# Designing a minibinder against a Flavobacterium T9SS type A sorting domain-containing protein

The target was a T9SS type A sorting domain-containing protein from Flavobacterium.

Target sequence: YGYYYGGKTCAITVPGGTPEPTPVDFTRDAVSDSPLANEFTAVAYPNPFNDSFNLDIKGNHTAPVQVTVYDMMGRLLESNTITVDQANNTNIGANYPTGVYNVVVTQGEEVKMVRVVKQ

Starting binder sequence: SMYKRMLDEMMENLIRNFRRAPRRKIRIYIMLLESNFEVLSQYMSEEEYREAKRHYDELKPEMERRLREIAQ

Co-folded model of the target and the binder:
Amino acid sequence: YGYYYGGKTCAITVPGGTPEPTPVDFTRDAVSDSPLANEFTAVAYPNPFNDSFNLDIKGNHTAPVQVTVYDMMGRLLESNTITVDQANNTNIGANYPTGVYNVVVTQGEEVKMVRVVKQ
Amino acid sequence: SMYKRMLDEMMENLIRNFRRAPRRKIRIYIMLLESNFEVLSQYMSEEEYREAKRHYDELKPEMERRLREIAQ
């Protein structure tokens, strides 16, 4: 996190002066066609969910992911270290009460958080 | 309201845990708190939200100080 970064050097977040690198396209129109391995994403579906939800994690599928679920009090409800394929085939939340939950998916230094709603 | 109390309690727990938490945990806690503010604000009155936000703004320097202490 560059802006409050602990007394070391101030990473200069360039406040402006964005060069306008014009339309440099990430030009793989079929963007997902080559999932660039280093593009880490996570979504949950269905969301909202009534029974349970699944994750759709795209990332380095040869490395494990940690899937951690927290409630709105910040309490840890479950934590699993599994493969991307296992995470994408796991139902989560079947025994959760109605409410909102934060799902944190970690792989190495990558962290994504997905908010899910149980109805 | 109960939702404001949930946010306040979470912030208090984060302050206690920040003293011993590794940097990655602190980052995750900040992400959780930001997400919870976004969600719970829709269930609070505007006055409750401003009060919770003010509490967070008072907490933020403490979190930044703690992160500086554990950074090199």
């Amino acid at each position: 996190y560059g802006y409050y970064y602990g007394g070391k050097t101030c990473a200069i977040t360039v406040p402006g002066g964005t060069p306008e690198p014009t339309p440099v396209d990430f030009t793989r129109d079929a963007v997902s066609d080559s999932p660039l391995a280093n593009e880490f994403t996570a979504v949950a579906y269905p969301n909202p969910f009534n029974d349970s939800f699944n994750l759709d994690i795209k990332g380095n599928h040869t490395a494990p992911v940690q899937v951690t679920v927290y409630d709105m009090m910040g309490r840890l409800l479950e934590s699993n270290t599994i493969t991307v394929d296992q995470a994408n085939n796991t139902n989560i939340g079947a025994n959760y009460p109605t409410g909102v939950y934060n799902v944190v998916v970690t792989q190495g230094e990558e962290v994504k958080m997905v908010r899910v709603v149980k109805q | 309201s109960m939702y404001k109390r949930m946010l306040d309690e979470m912030m208090e727990n984060l302050i206690r845990n920040f003293r011993r938490a590794p940097r990655r945990k602190i980052r995750i806690y900040i992400m959780l708190l930001e997400s919870n503010f976004e969600v719970l604000s829709q269930y609070m009155s505007e006055e409750e939200y401003r009060e919770a936000k003010r509490h967070y703004d008072e907490l933020k320097p403490e979190m930044e100080r703690r992160l500086r202490e554990i950074a090199q």

All structures and binding effects described here were computed, and none was measured.

## The target's Asn102 and methionine loop

The first step made the change S35A in the binder's second helix, where Ser35 hydrogen-bonded to the target's Asn102 and packed against its Met113. The change left a weaker predicted binder than the starting design. The variant could not be placed on the target with confidence, so its contacts were unknown. Alanine lacks serine's hydroxyl, which suggested that the hydrogen bond mattered.

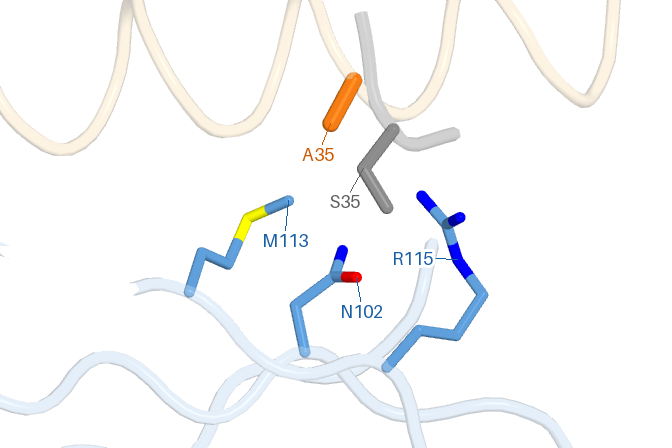
S35A beside the target's Asn102, Met113 and Arg115, with the old side chain in gray, the new one in orange and target residues in blue. Dashes in these pictures mark polar contacts in a single prediction; the text follows the consensus of the predictions, so the two can differ.

The next step combined M10I, L67M and R68I. Met10, in the binder's first helix, grazed the target loop formed by Met72, Met73 and Gly74, while Leu67 and Arg68, in the third helix, had no lasting contact with the target. The predicted interaction suffered badly. Again no reliable pose emerged, and no single change could be blamed. The starting design remained the best so far.

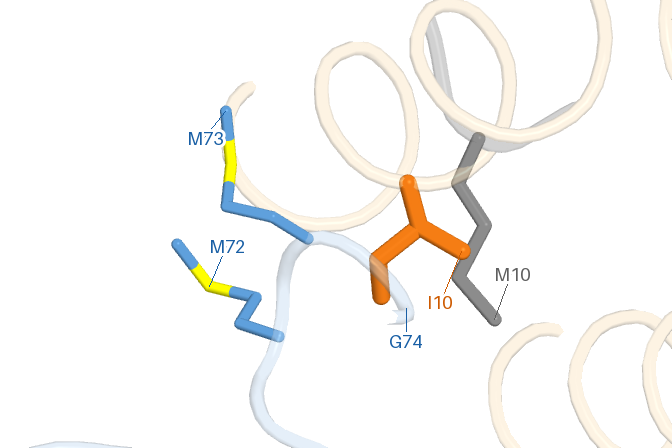
M10I beside the target's Met72, Met73 and Gly74.

I15G removed a side chain from the binder's first helix that made no steady contact with the target. When it was introduced, the modelled complex was much tighter, and the variant became the best design so far. Gly15 did not engage the target either. Elsewhere, the binder's Met10 gained packing against the target's Gly74, and Ser35 lost its packing on the target's Met113. These small differences did not explain so large a gain. Glycine usually destabilizes a helix, but here the missing bulk may have let the binder's helices settle differently.

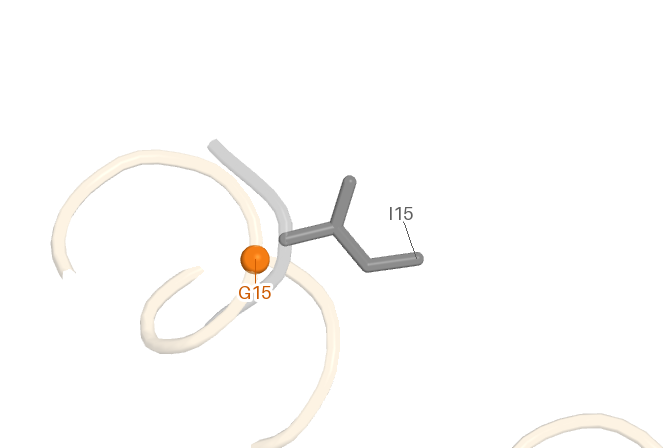
I15G, with no target residue close enough to be drawn.

## The target's Val111 to Arg115 strand and its neighbors

N13W, M31Y and S35I were then made together. The binder's Asn13 brushed the target's Met73, and Met31 packed on the target's Val111 and Met113. Ser35 now hydrogen-bonded to the target's Asn102 and Arg115, with a backbone hydrogen bond to Arg115 as well. The variant lost a great deal of predicted affinity and was dropped. Its position on the target was too uncertain to read contacts from. Losing the serine hydroxyl was a plausible contributor, though either new aromatic ring might also have crowded the interface.

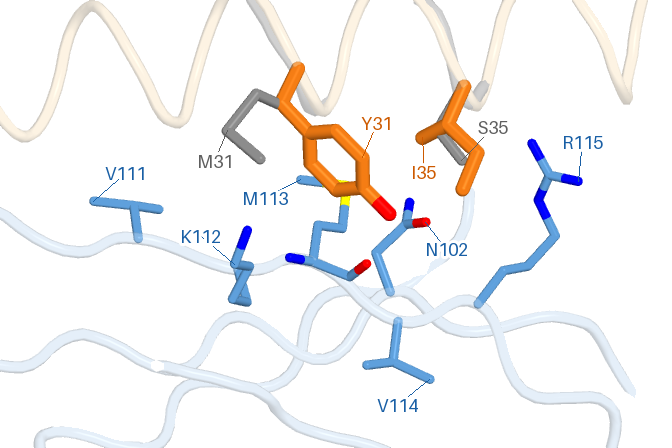
M31Y and S35I, laid onto the earlier design's pose, near the target's Asn102, Val111, Met113 and Arg115.

E38V replaced a glutamate in the binder's second helix that formed a salt bridge with the target's Arg115. With this change, the binder was predicted to bind worse than the best design so far. Val38 only grazed the arginine. A short, uncharged side chain cannot pair with a positive charge, and valine is also a poor helix former, so either property could have contributed.

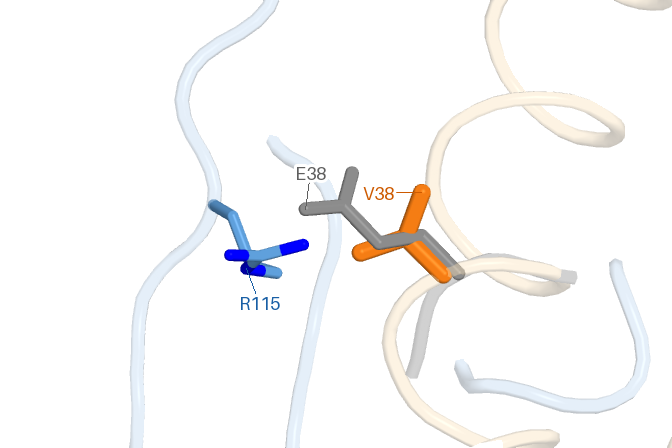
E38V beside the target's Arg115.

R24L altered the other end of the same helix, where the binder's Arg24 hydrogen-bonded to the target's Gln66. Predicted binding by the variant surpassed that of the best design so far, and R24L was carried forward with I15G. Leu24 gave up the hydrogen bond and packed on the target's Val111. Covering that nonpolar side chain was probably worth more than a polar contact made by a long, flexible arginine, which has to compete with water.

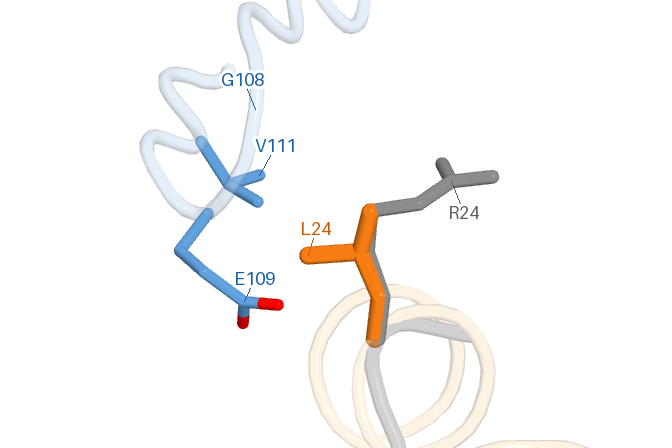
R24L, with the old binder laid onto the new pose, near the target's Gly108, Glu109 and Val111.

K25M changed the neighboring binder residue, a lysine with no consistent target contact. It left an about equally good binder in the prediction and was not kept. Met25 lightly touched the target's Tyr70, the pose shifted, and the binder's Arg23 lost its salt bridge to the target's Glu109. A glancing contact probably buried too little surface to help.

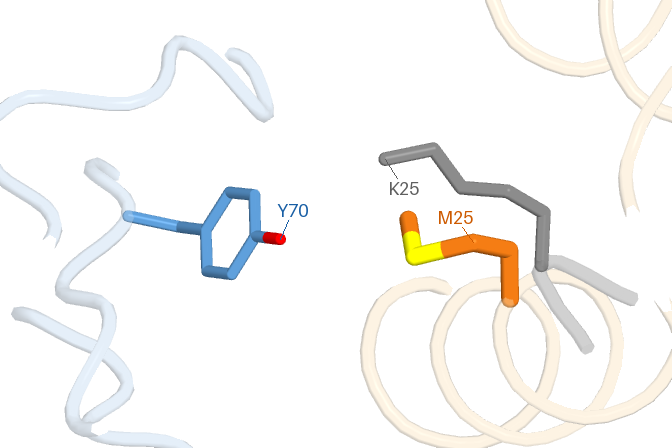
K25M beside the target's Tyr70.

S35A was then tried on the design carrying I15G and R24L, in which Ser35 hydrogen-bonded to the target's Asn102 and Arg115. The modelled interaction suffered, as it had in the first step. This time the contacts could be read: Ala35 barely reached the target's Asn102, Met113 and Arg115, and the binder's Val39 lost its packing on the target's Val100. The same result in two backgrounds supported the inference that the hydroxyl helped hold the helix against these polar side chains.

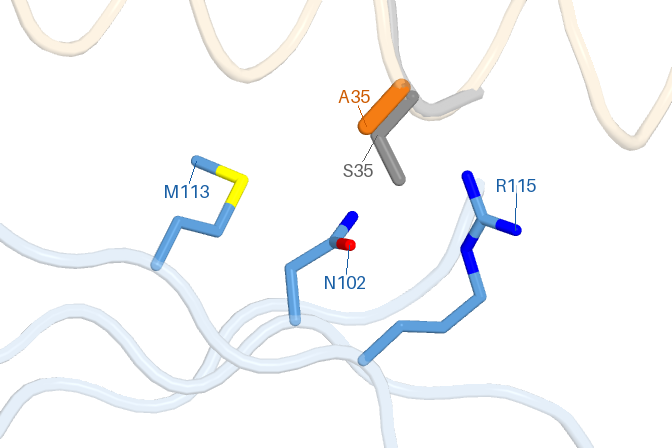
S35A near the target's Asn102, Met113 and Arg115.

## The target's Met72, Met73 and nearby strands

E9Q removed a charge from the binder's first helix, where Glu9 just touched the target's Met73. When it was introduced, the predicted complex was essentially no different, and the best design so far stood. Gln9 packed against Met73 in a shifted pose. A neutral amide might lie more comfortably than a carboxylate beside methionine, but the added packing brought no clear benefit here.

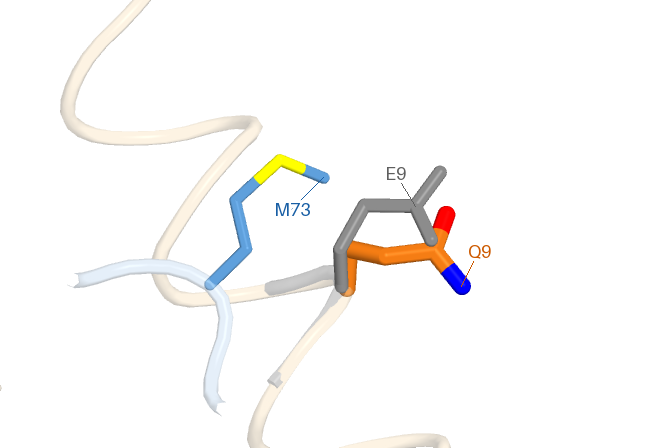
E9Q, with the old binder laid onto the new pose, beside the target's Met73.

I28L exchanged one isomer for another in the binder's second helix, where Ile28 packed on the target's Val104. The variant lost much of its predicted affinity and was discarded. Leu28 packed on both Val104 and Tyr70 of the target, and the binder's Leu24 gained contact with the target's Glu109, so the contacts did not account for the loss. Isoleucine branches closer to the backbone than leucine does, and that shape may have fitted this spot better. Touching more residues did not guarantee a better design.

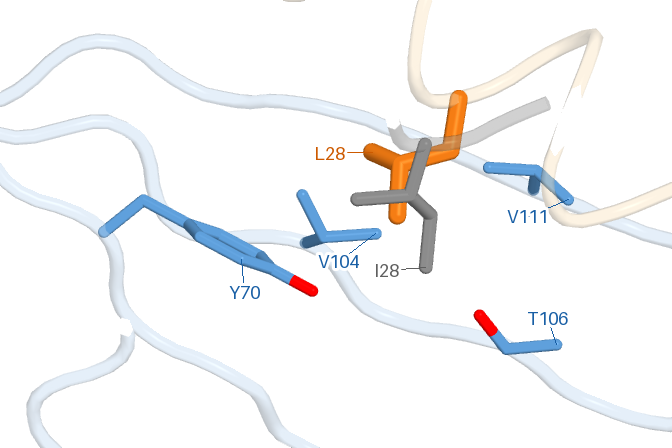
I28L among the target's Tyr70, Val104, Thr106 and Val111.

The next step combined M6I, S35L and Y43L. The binder's Met6 packed on the target's Met72 and Met73, Ser35 made its hydrogen bonds to Asn102 and Arg115, and Tyr43 had no steady partner on the target. With these changes, the binder was expected to bind far worse. The pose moved, and although Ile6 kept both methionine contacts, Leu35 merely packed on Arg115. The binder's Glu38 lost its salt bridge and Val39 lost the target's Met72 and Val100, while Asn13 gained a hydrogen bond to the backbone of the target's Met73. A bulky nonpolar residue at position 35 may have displaced the helix, but S35L was not tested alone.

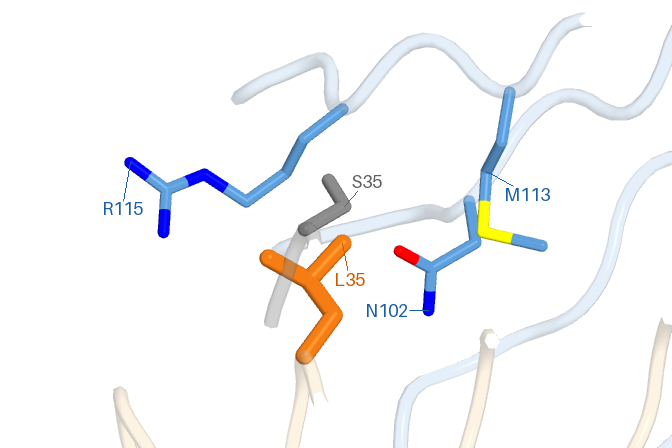
S35L near the target's Asn102, Met113 and Arg115.

N36G, Q42E and Y43V followed, all in the binder's second helix. Asn36 packed on the target's Met72 and hydrogen-bonded to both that residue's backbone and Asn102, whereas Gln42 and Tyr43 made no lasting target contacts. Predicted binding trailed that of the best design so far by a wide margin. Gly36 barely touched Met72, the binder's Leu40 lost its packing there, and Ser35 lost its backbone hydrogen bond to the target's Arg115. The binder's Leu24 did gain contact with the target's Thr106. Removing an amide that bridged a target loop and strand was the likeliest cause, though the other changes could have shared the blame.

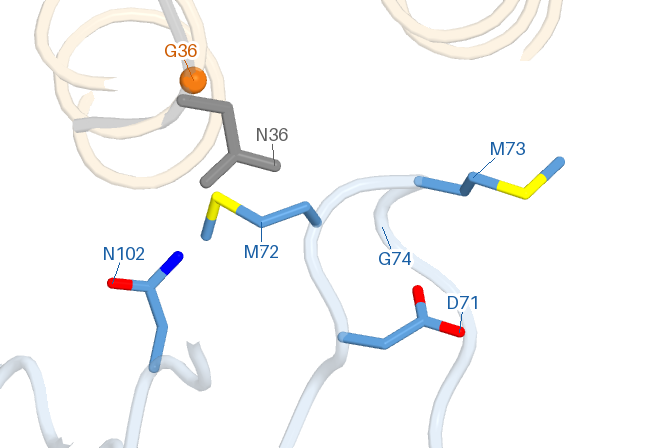
N36G near the target's Met72, Met73 and Asn102.

E9Q then returned alongside L7A and I70L. The binder's Glu9 skimmed the target's Met73, while its Leu7, in the first helix, and Ile70, in the third, had no steady target contact. Together the changes left a stronger predicted binder, and all three were carried forward. In the shifted pose, Gln9 packed on Met73, the binder's Met10 gained packing on the target's Met72, and Asn13 hydrogen-bonded to the backbone of Met73. The binder's Met6 and Val39 lost their packing on the target's Met73 and Val100, respectively. Ala7 and Leu70 stayed off the target. Since E9Q alone had been neutral, the gain seemed to need at least one of the other changes, perhaps to reseat the first helix against the loop.

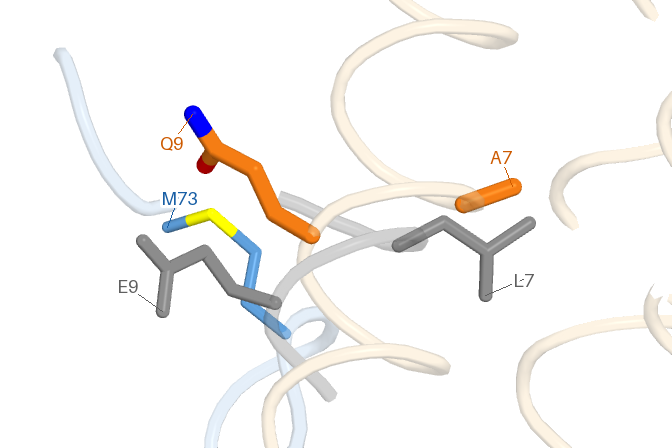
E9Q and L7A, with the target's Met73.

## The rim of the interface, from the target's Tyr70 to Glu109

E12R, K25M and M63I changed one residue in each binder helix, none of them in regular contact with the target. The predicted interaction was largely unaffected, and the changes were not kept. The pose shifted and Met25 again grazed the target's Tyr70, while Arg12 and Ile63 found no partner. As before, methionine at position 25 seemed too peripheral to matter.

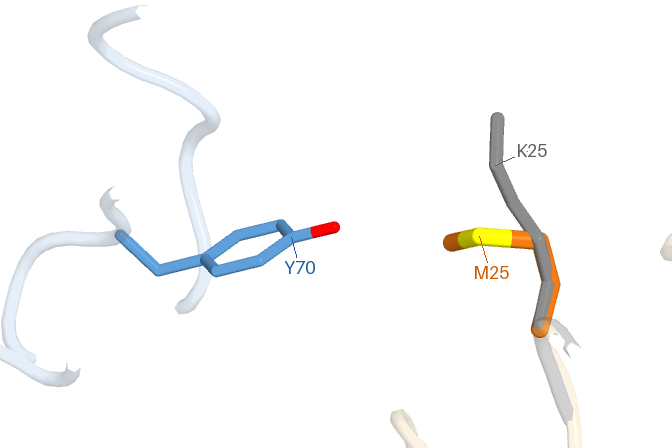
K25M near the target's Tyr70.

The next step joined M6L, M31Y and E38K. The binder's Met6 now only brushed the target's Cys10, Met72 and Met73, and Glu38 only brushed Arg115, but Met31 packed on the target's Phe26, Val111 and Met113. When the changes were introduced, the modelled complex was much weaker. In an altered pose, Leu6 packed on Met73, Tyr31 kept Val111 and Met113 but lost Phe26, and Lys38 had no steady contact. A rigid ring may have fitted less well than flexible methionine, and lysine may have been repelled by Arg115. This step could not separate those explanations.

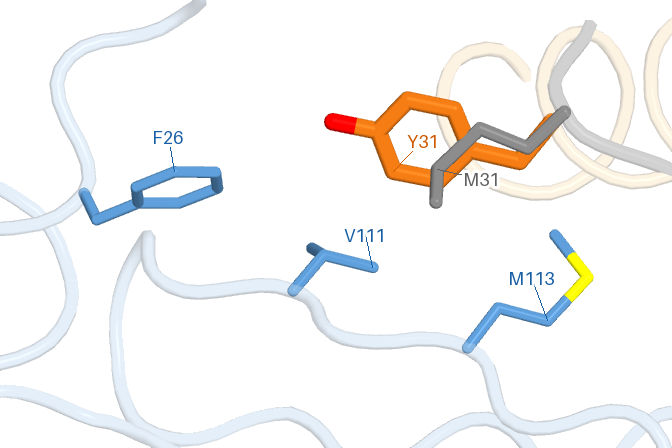
M31Y near the target's Phe26, Val111 and Met113.

M2Y sat near the binder's N-terminus, where Met2 barely met the target's Tyr5. The variant roughly kept its predicted affinity and was not adopted. The pose shifted, and Tyr2 formed no stable target contact, suggesting that this end of the helix contributed little.

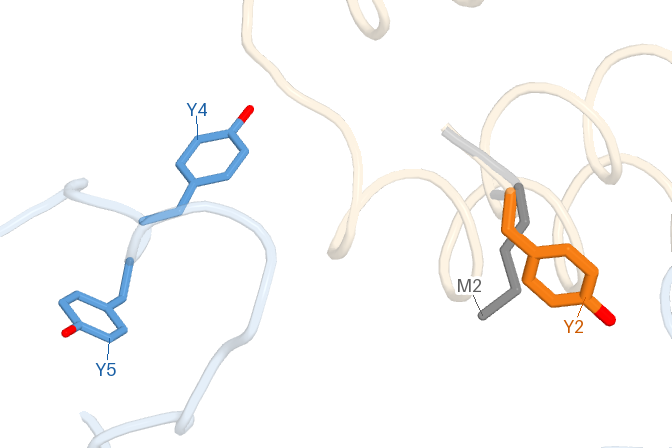
M2Y near the target's Tyr4 and Tyr5.

E62L replaced a glutamate in the binder's third helix that had no steady contact with the target. With it, the binder was predicted to bind about equally well, so the best design so far stood. The pose shifted, but Leu62 also stayed off the target, which probably left its nonpolar side chain with nothing to add.

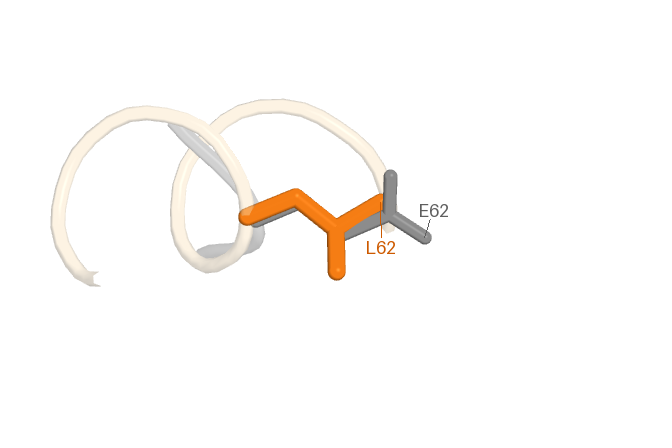
E62L, with no target residue within drawing range.

L24I revisited the binder leucine that packed on the target's Val111. Predicted binding resembled that of the best design so far, and leucine stayed. Ile24 packed on the target's Thr106 as well as Val111 in a shifted pose. Unlike position 28, this site seemed to need a nonpolar side chain without caring where it branched.

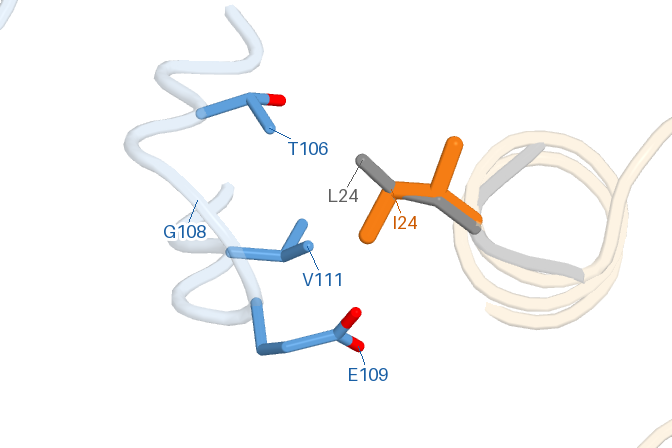
L24I, with the old binder laid onto the new pose, near the target's Thr106, Glu109 and Val111.

R23Q, R27N and E34D were made together in the binder's second helix. Both arginines formed salt bridges with the target's Glu109, Arg27 also hydrogen-bonded to its backbone, and Glu34 grazed the target's Phe26. The changes left an about equally good predicted binder and were not kept. The pose shifted, and none of the new residues held a target contact. The salt bridges were apparently dispensable, perhaps because water competes well for charges at the edge of an interface.

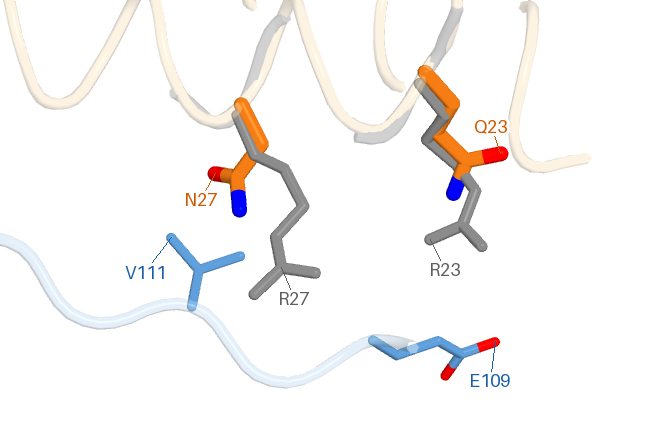
R27N and R23Q near the target's Glu109 and Val111.

## What the target wants from a binder

The best design overall carried L7A, E9Q, I15G, R24L and I70L. It was predicted to bind far better than the starting design, with a confidently modelled interface.

Final binder sequence: SMYKRMADQMMENLGRNFRRAPRLKIRIYIMLLESNFEVLSQYMSEEEYREAKRHYDELKPEMERRLRELAQ

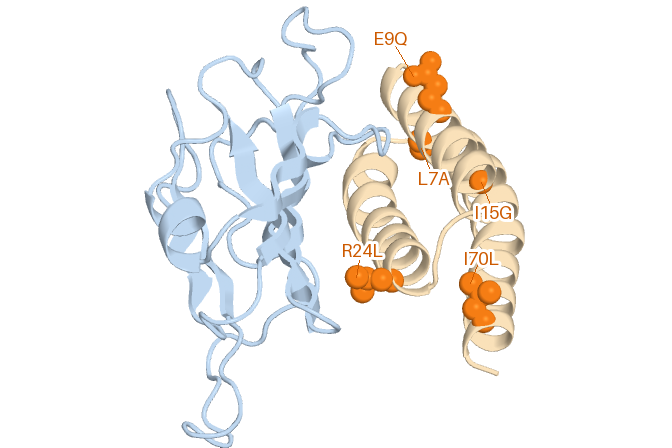
The whole final complex, with the target in pale blue, the binder in pale orange and the side chains that differ from the start as orange spheres.

The predictions favored a binder whose second helix laid nonpolar side chains across the target's strands. That meant leucine or isoleucine at 24 against the target's Val111, and isoleucine at 28 against Tyr70 and Val104. The binder's Met31 and Leu32 extended this patch over the target's Met113, although neither was changed alone.

Beside that patch, the predictions favored small polar residues: serine at 35 for the target's Asn102 and Arg115, and probably asparagine at 36 for Asn102 and the Met72 backbone. The target's Met72 and Met73 were covered by the binder's Val39 and Leu40 and, from the first helix, Gln9, Met10 and Asn13. Glutamate was preferred to valine at 38, near the target's Arg115, even though that contact was faint in the final design. Glycine at 15 was strongly favored without touching the target, whereas the salt bridges to the target's Glu109 appeared optional.

The clearest things to avoid were losing the hydroxyl at 35 and placing leucine at 28. Tyrosine at 31, glycine at 36 and lysine at 38 were also suspect, but each appeared only in combinations of changes.